Target sequence: MTWSRRKVRVAIRAVFPNPAKSSATICYSVAETGEYDLEIYDITGRRITTLNSGSIASGNYTAVWDISSSSGSVIPNGVFFVRLHGCGETAVQNFVVLK

Starting nanobody sequence: QVQLQESGGGLVQAGGSLRLSCAASGSTRGAVLVGWYRQAPGKEREFVAGILGSGRPVYADSVKGRFTISRDNAKNTVYLQMNSLKPEDTAVYYCAVIFPPDEDYPDPPPIRTVYWGQGTQVTVSS

Here is the predicted structure of the unmutated complex.
């Protein structure tokens, strides 16, 4: 019998590069098909952008945040958070932007 | 839980120098960044300088070569040496300690992850 821990329903598996300059790649996974949001927040808790939203099938994914060519907003240097939320579960990962 | 107290702000002529201090009460172990942000009137708080968890100092482009961040772990204190000050450096300077989110209790920022001092005013006259 294999001893197992409680499975993680959502995960942010990597954010790279860190520090990020022109873009950040987010590797994430969901265990159950359902409704999710993948969002970037700054240190004040303000949502900067939504990288993915809606129905997402179980599996592993990547998203790219384009920092240098984001229209409408200049992204400052500093600490940011990526948040994956859905199906009653949340995962959050910090990373640093240094342009 | 961490409480932060800044000191060393003041009024200085352009080209002058100031040294800011930030004393922490409580552990900063495991912080992603310990450092400084600033906020000028009518502007959003912006990153100035920090020491990453790795120990690497990092700086905003606008202060590189003029500002130096350092840390005294025995005193649990972070310093910002500000040289060649310009009027555009005028702001309230805030010490910040930023922790990684808790995987089992991932509150939205900043509830558990970001701690600020009360701020110290730096005014650079031309």
């Amino acid at each position: 019998m294999t001893w197992s821990r409680r499975k993680v329903r959502v995960a942010i598996r990597a954010v790279f590069p860190n520090p990020a300059k022109s873009s950040a790649t987010i590797c994430y996974s969901v265990a159950e098909t359902g409704e999710y949001d993948l969002e970037i927040y700054d240190i004040t808790g303000r949502r900067i952008t939504t990288l993915n939203s809606g129905s997402i099938a179980s599996g592993n994914y990547t998203a790219v945040w384009d920092i240098s060519s984001s229209s409408g907003s200049v992204i400052p240097n500093g600490v940011f958070f990526v948040r994956l939320h859905g199906c009653g579960e949340t995962a959050v990962q910090n990373f640093v932007v240094l342009k | 839980q961490v409480q932060l107290q800044e000191s060393g702000g003041g009024l200085v002529q352009a080209g002058g120098s100031l040294r800011l201090s930030c004393a922490a009460s409580g552990s900063t172990r495991g912080a992603v960044l310990v450092g400084w942000y600033r906020q000028a009137p009518g502007k959003e708080r912006e990153f100035v300088a920090g020491i990453l968890g790795s120990g690497r100092p990092v700086y905003a482009d606008s202060v590189k070569g003029r500002f130096t961040i350092s840390r005294d772990n025995a005193k649990n204190t972070v310093y910002l040496q500000m040289n060649s000050l310009k009027p555009e450096d005028t702001a309230v300077y805030y010490c910040a300690v930023i922790f990684p989110p808790d995987e089992d209790y991932p509150d939205p920022p900043p509830i558990r992850t970001v701690y600020w001092g009360q701020g110290t005013q730096v005014t650079v006259s031309s």

The target is a secretion system C-terminal sorting domain-containing protein from the FCB group of bacteria. The starting nanobody lies across strands bearing target Val79, Phe81, Thr90, Val92 and Asn94, and loops bearing target Ile43, Asn77 and Leu98. Its long third binding loop, CDR3, covers much of this site, joined by CDR1, CDR2 and the framework. Numbering is sequential along each chain and follows no antibody scheme. All structures and binding changes here are computed predictions, with nothing measured in the lab.

## Mutant 1: Ile98 to Ala

Problem: Is the binder edit Ile98 to Ala predicted to strengthen or weaken binding?

Solution: Neither; predicted binding stays about the same. This CDR3 residue rests against target Val79 as either isoleucine or alanine. Elsewhere, binder Arg45 now meets target Thr44, binder Pro110 meets target Phe81, and the backbone of binder Phe99 hydrogen-bonds to target Asn94. These additions may offset the loss of hydrophobic bulk. The edit is not kept.

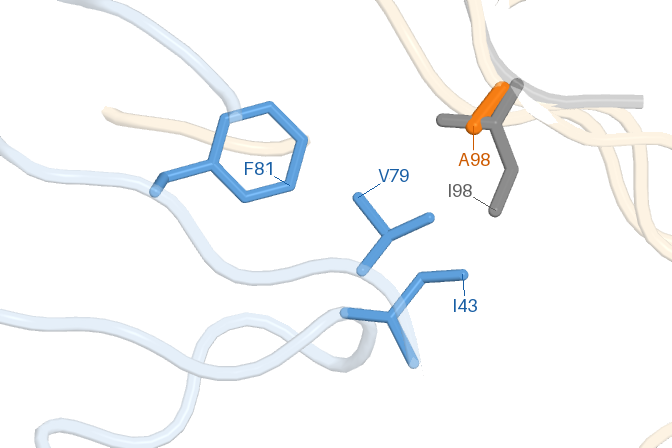
Binder Ile98 to Ala, with the old side chain gray, the new one orange, and target Ile43, Val79 and Phe81 blue. In every panel, a dashed line is a polar contact in that particular model; the discussion ignores those that don't recur across predictions.

## Mutant 2: Leu52 to Ala

Problem: How would you classify predicted binding after binder Leu52 to Ala: increased, decreased or unchanged?

Solution: Decreased, and by a lot. Leu52, in CDR2, only grazes target Pro19 and Val96, yet the alanine mutant cannot be placed on the target with confidence. Such light contacts do not explain so large a loss. Perhaps the loop needs more than a methyl group here to hold its shape. Leucine stays.

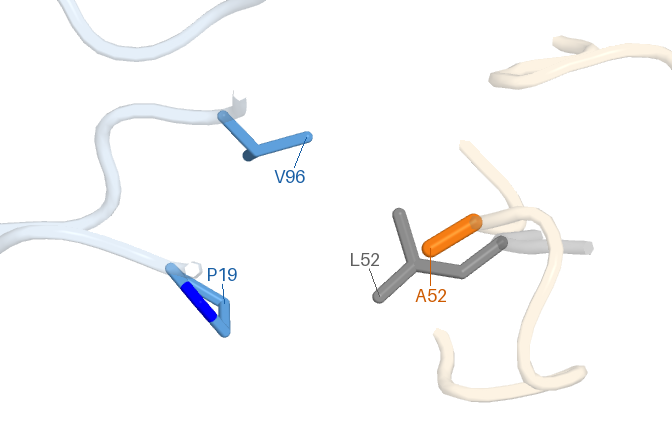
Binder Leu52 to Ala, beside target Pro19 and Val96.

## Mutant 3: Val58 to Trp

Problem: How is binder Val58 to Trp expected to alter the interaction with the target?

Solution: The predicted interaction is greatly diminished. Val58, in CDR2, lies against target Leu98, pairing two aliphatic side chains. With tryptophan, no reliable bound arrangement emerges. Its double ring is also hydrophobic but is probably too large for the space beside this target loop. The edit is dropped.

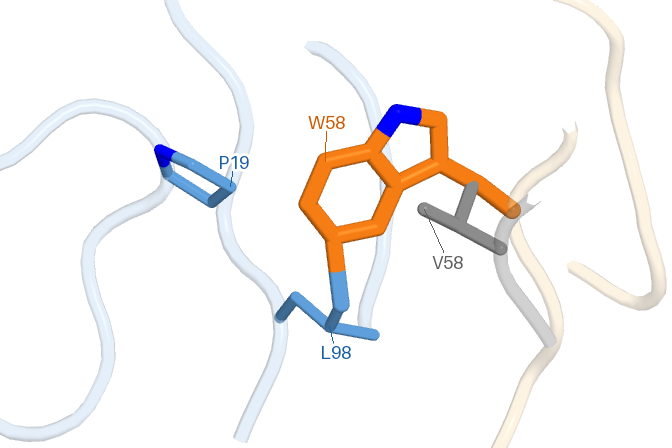
Binder Val58 to Trp, beside target Pro19 and Leu98.

## Mutant 4: Phe99 to Asn

Problem: Is binder Phe99 to Asn predicted to strengthen or weaken binding?

Solution: Neither; predicted binding is much as before. Phe99, in CDR3, just brushes target Phe81, and asparagine makes no lasting contact, so the ring seems to contribute little directly. Meanwhile, binder Val32 reaches target Val79, binder Pro101 reaches target Phe81, and binder Tyr59 gains a backbone hydrogen bond to target Asn77, with no net benefit. Phenylalanine stays.

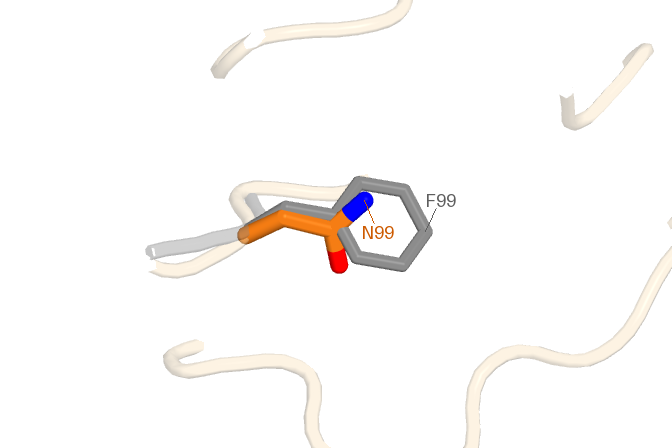
Binder Phe99 to Asn, with no target residue near enough to be drawn.

## Mutant 5: Pro106 to Leu

Problem: Does binder Pro106 to Leu leave computed binding increased, decreased or unchanged?

Solution: Essentially unchanged. The CDR3 proline sits against target Thr90, whereas leucine instead makes a backbone hydrogen bond to target Arg83. Binder Pro101 and Pro108 pick up target Phe81 and Tyr41, respectively, while binder Thr113 lets go of that phenylalanine. The loop appears to trade contacts of similar worth, and the edit is not kept.

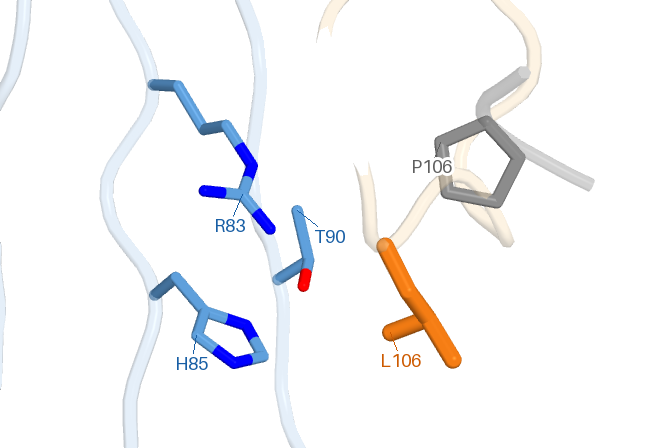
Binder Pro106 to Leu, with the old binder laid onto the new pose near target Arg83, His85 and Thr90.

## Mutant 6: Val32 to Ile

Problem: What does binder Val32 to Ile do to the modelled interaction?

Solution: It leaves the modelled interaction about the same. Val32, in CDR1, touches target Asn94, and the longer isoleucine reaches target Val79 as well. Binder Pro101, Pro108 and Pro109 also gain contacts with target Phe81, Tyr41 and Ile43, respectively. This pose seems to accommodate the extra carbon without profiting from it. The starting nanobody remains the best design so far.

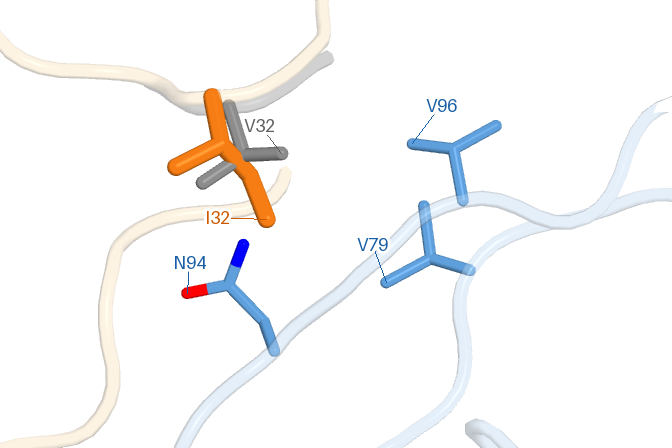
Binder Val32 to Ile, beside target Val79, Asn94 and Val96.

## Mutant 7: Pro100 to Leu

Problem: Is binder Pro100 to Leu predicted to strengthen or weaken binding?

Solution: It is predicted to weaken it severely. Pro100 makes only glancing contact with target Asn94, but the leucine mutant has no dependable position on the target. Proline's ring restricts the backbone, so its likely job is to shape CDR3 for the neighbors that do touch the target. Proline stays.

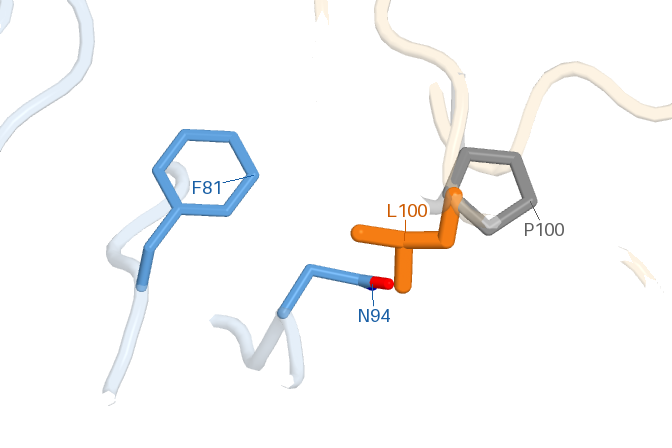
Binder Pro100 to Leu, with the mutant laid onto the earlier design's pose near target Phe81 and Asn94.

## Mutant 8: Arg112 to Pro

Problem: How would you classify predicted binding after binder Arg112 to Pro: increased, decreased or unchanged?

Solution: Increased. The CDR3 arginine has no stable partner on the target, whereas proline settles against target Ile43 and Phe81. A compact nonpolar ring plausibly suits that hydrophobic pair better than a long, charged chain does.

The pose also shifts. Binder Val32 and Pro101 now meet target Phe81, binder Pro109 and Thr113 leave it, and binder Glu103 reaches target Val92. The salt bridge from binder Glu44 to target Arg46 disappears, apparently an affordable loss. This mutant becomes the best design so far.

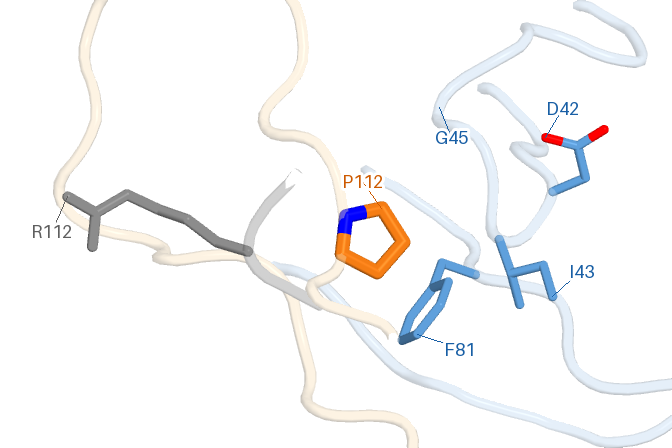
Binder Arg112 to Pro, with the old binder laid onto the new pose near target Asp42, Ile43, Gly45 and Phe81.

## Mutant 9: Ile98 to Val

Problem: With Pro112 now in the binder, how is Ile98 to Val expected to alter the interaction?

Solution: The predicted interaction is diminished. In the shifted pose, binder Ile98 spans target Ile43 and Val79. The shorter valine gives up both and touches target Phe81 instead. Since the even smaller alanine is tolerated in the starting design, isoleucine's reach may matter specifically in this pose. Isoleucine stays.

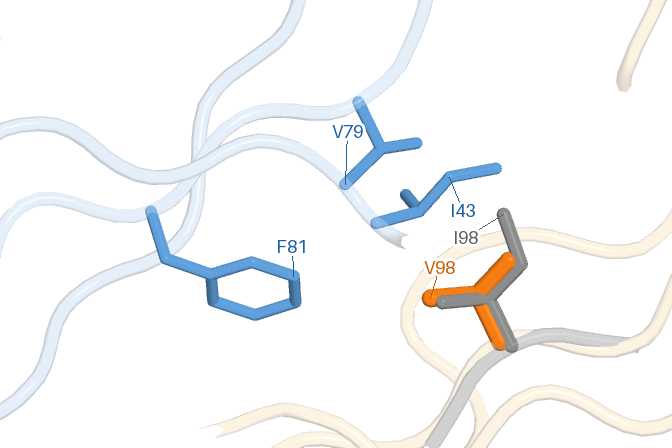
Binder Ile98 to Val, beside target Ile43, Val79 and Phe81.

## Mutant 10: Ile98 to Trp

Problem: Is binder Ile98 to Trp predicted to strengthen or weaken binding?

Solution: It is predicted to weaken it sharply. Where isoleucine fits against target Ile43 and Val79, tryptophan yields no trustworthy complex. A bulky, rigid ring in the middle of the interface probably holds the surfaces apart. The edit is dropped.

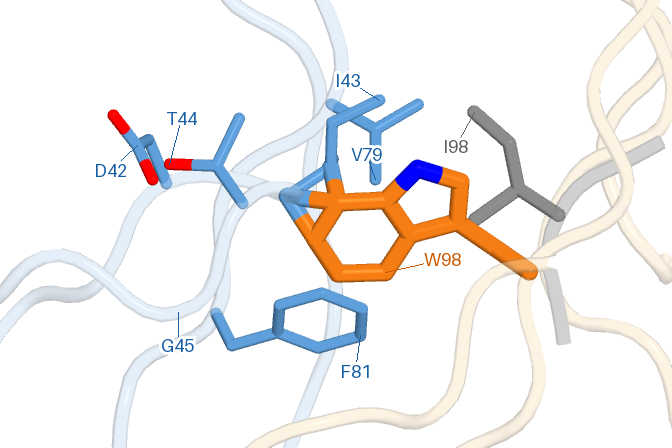
Binder Ile98 to Trp, beside target Asp42 through Gly45, Val79 and Phe81.

## Mutant 11: Asp104 to Asn

Problem: After binder Asp104 to Asn, is computed binding increased, decreased or unchanged?

Solution: Unchanged, or nearly so. Neither residue holds a consistent contact with the target from this CDR3 position. The edit removes a negative charge while preserving size, and that charge seems to matter little here. Aspartate stays.

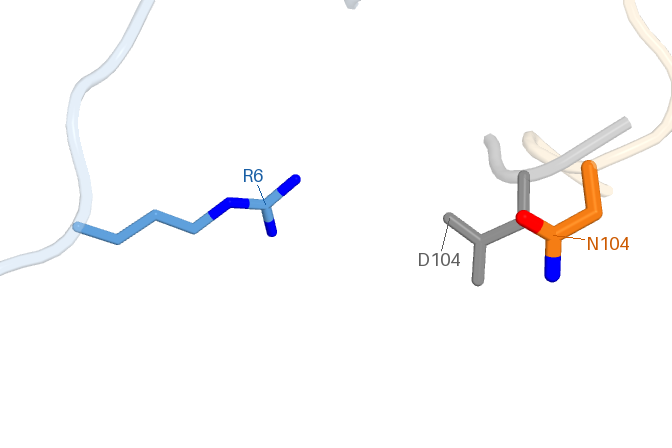
Binder Asp104 to Asn, shown with target Arg6.

## Mutant 12: Val32 to Ile with Pro112

Problem: How does Val32 to Ile alter the modelled interaction when the binder carries Pro112?

Solution: The modelled interaction is diminished. Both side chains touch target Phe81 and Asn94, so the contacts alone do not explain the loss. One possibility is that the shifted pose, which brings target Phe81 against this position, leaves less room for the extra carbon than the starting pose does. Valine stays.

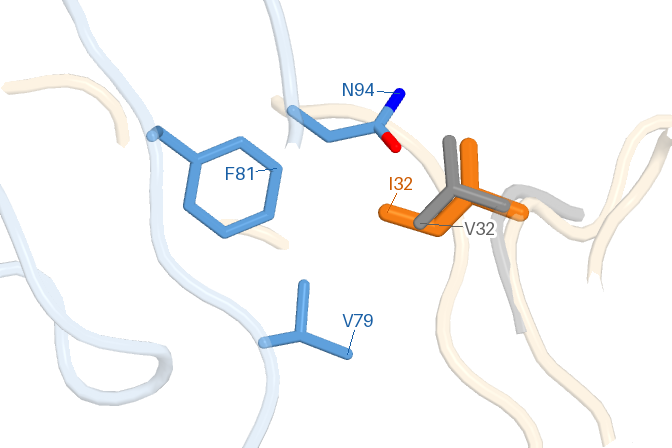
Binder Val32 to Ile, beside target Val79, Phe81 and Asn94.

## Mutant 13: Glu103 to Val

Problem: Is binder Glu103 to Val predicted to strengthen or weaken binding?

Solution: It is predicted to strengthen it. The CDR3 glutamate leans on target Val92, which offers nothing to pair with its charge. Valine keeps that contact and adds target Thr90. Its branched hydrocarbon likely matches the methyl groups of these strand residues while avoiding the cost of partly shielding a charge from water. Val103 joins Pro112 in the best design so far.

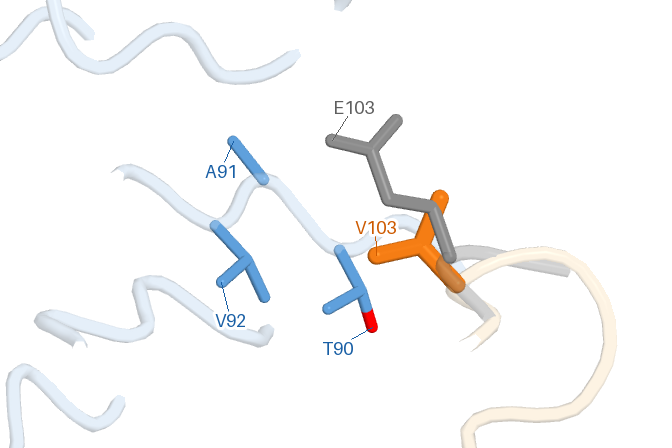
Binder Glu103 to Val, beside target Thr90, Ala91 and Val92.

## Mutant 14: Val32 to Ile with Val103 and Pro112

Problem: In this updated binder, does Val32 to Ile leave predicted binding increased, decreased or unchanged?

Solution: Decreased. Once more, the partners are target Phe81 and Asn94 both before and after the edit. The repeat supports, without proving, the idea that the shifted pose fits closely around valine. The edit is not kept.

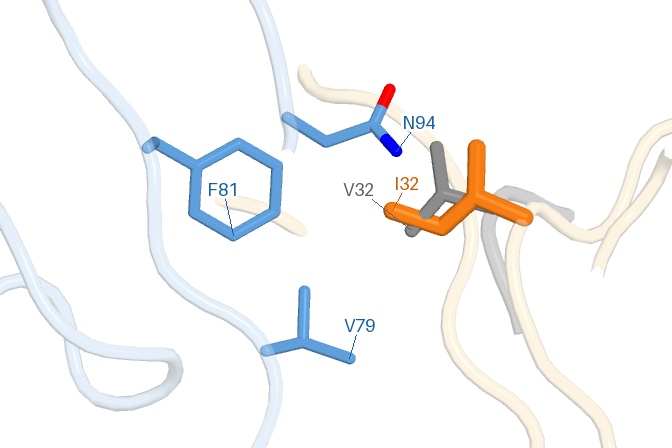
Binder Val32 to Ile, shown with target Val79, Phe81 and Asn94.

## Mutant 15: Leu52 to Val

Problem: How is binder Leu52 to Val expected to alter the interaction?

Solution: The predicted interaction is enhanced. Leucine by now rests against target Val96, while valine only skims it, so added contact cannot account for the gain. Valine may retain support for CDR2 that alanine lacks while fitting more easily than leucine, although the alanine result comes from a different background. Val52 joins Val103 and Pro112 in the best design so far.

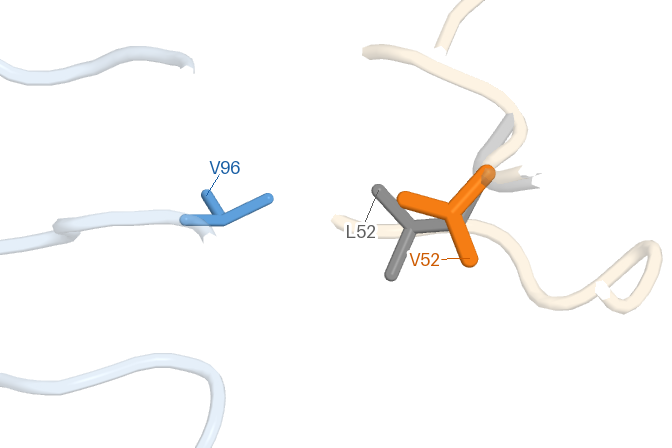
Binder Leu52 to Val, beside target Val96.

## Mutant 16: Pro101 to Val

Problem: Is binder Pro101 to Val predicted to strengthen or weaken binding?

Solution: It is predicted to weaken it greatly. Valine retains proline's contacts with target Phe81 and Val92, but binder Val32 loses touch with target Phe81. Proline may fix a CDR3 shape that lets CDR1 close in on the same aromatic ring, something a side chain of similar size need not do. The edit is dropped.

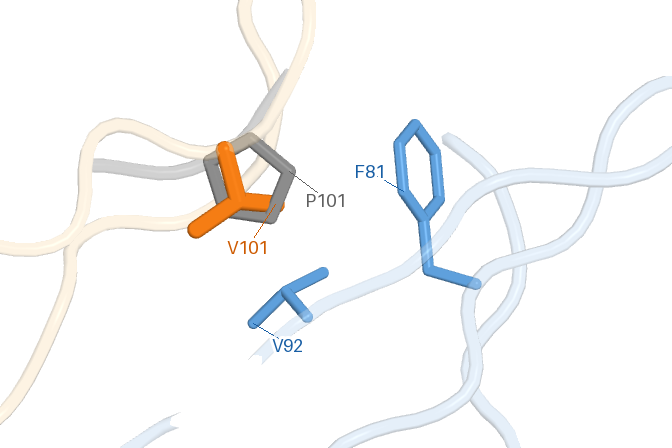
Binder Pro101 to Val, beside target Phe81 and Val92.

## What the target wants

The best design overall combines Leu52 to Val, Glu103 to Val and Arg112 to Pro. Its predicted binding is far better than that of the starting nanobody, and its interface is modelled with confidence.

Final sequence: QVQLQESGGGLVQAGGSLRLSCAASGSTRGAVLVGWYRQAPGKEREFVAGIVGSGRPVYADSVKGRFTISRDNAKNTVYLQMNSLKPEDTAVYYCAVIFPPDVDYPDPPPIPTVYWGQGTQVTVSS

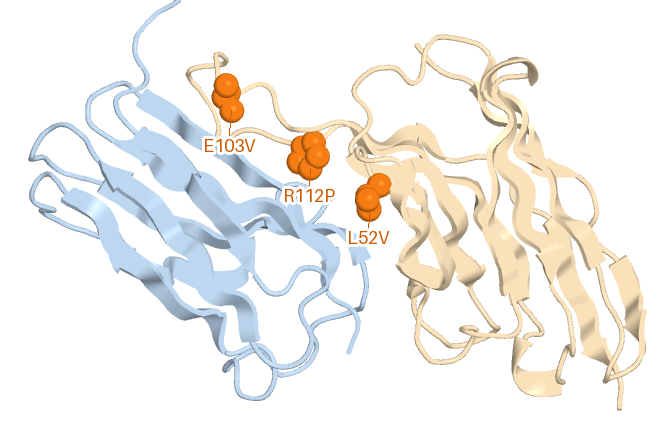
The whole final complex, with the target pale blue, the binder pale orange, and side chains that differ from the start as orange spheres.

The predictions favor compact, nonpolar side chains over the patch formed by target Ile43, Val79, Phe81 and Val92. CDR3 carries most of this interface. Binder Ile98 spans target Ile43 and Val79, binder Pro112 spans target Ile43 and Phe81, binder Pro101 spans target Phe81 and Val92, and binder Val103 extends the cover to target Thr90. From CDR1, binder Val32 fits against target Phe81 and Asn94. Binder Leu33, Phe47, Pro109 through Ile111, Val114 and Trp116 add surrounding contacts, though no edit tests them.

Size matters alongside chemistry. In the final pose, the predictions favor isoleucine at binder position 98 and valine at 32 and 52. They argue against tryptophan at 58 or 98, alanine at 52, and replacing Pro100 with leucine or Pro101 with valine, while removing the charge at 104 brings no benefit. The favored binder keeps those loop prolines and presents small hydrophobic side chains in place of charged ones at 103 and 112.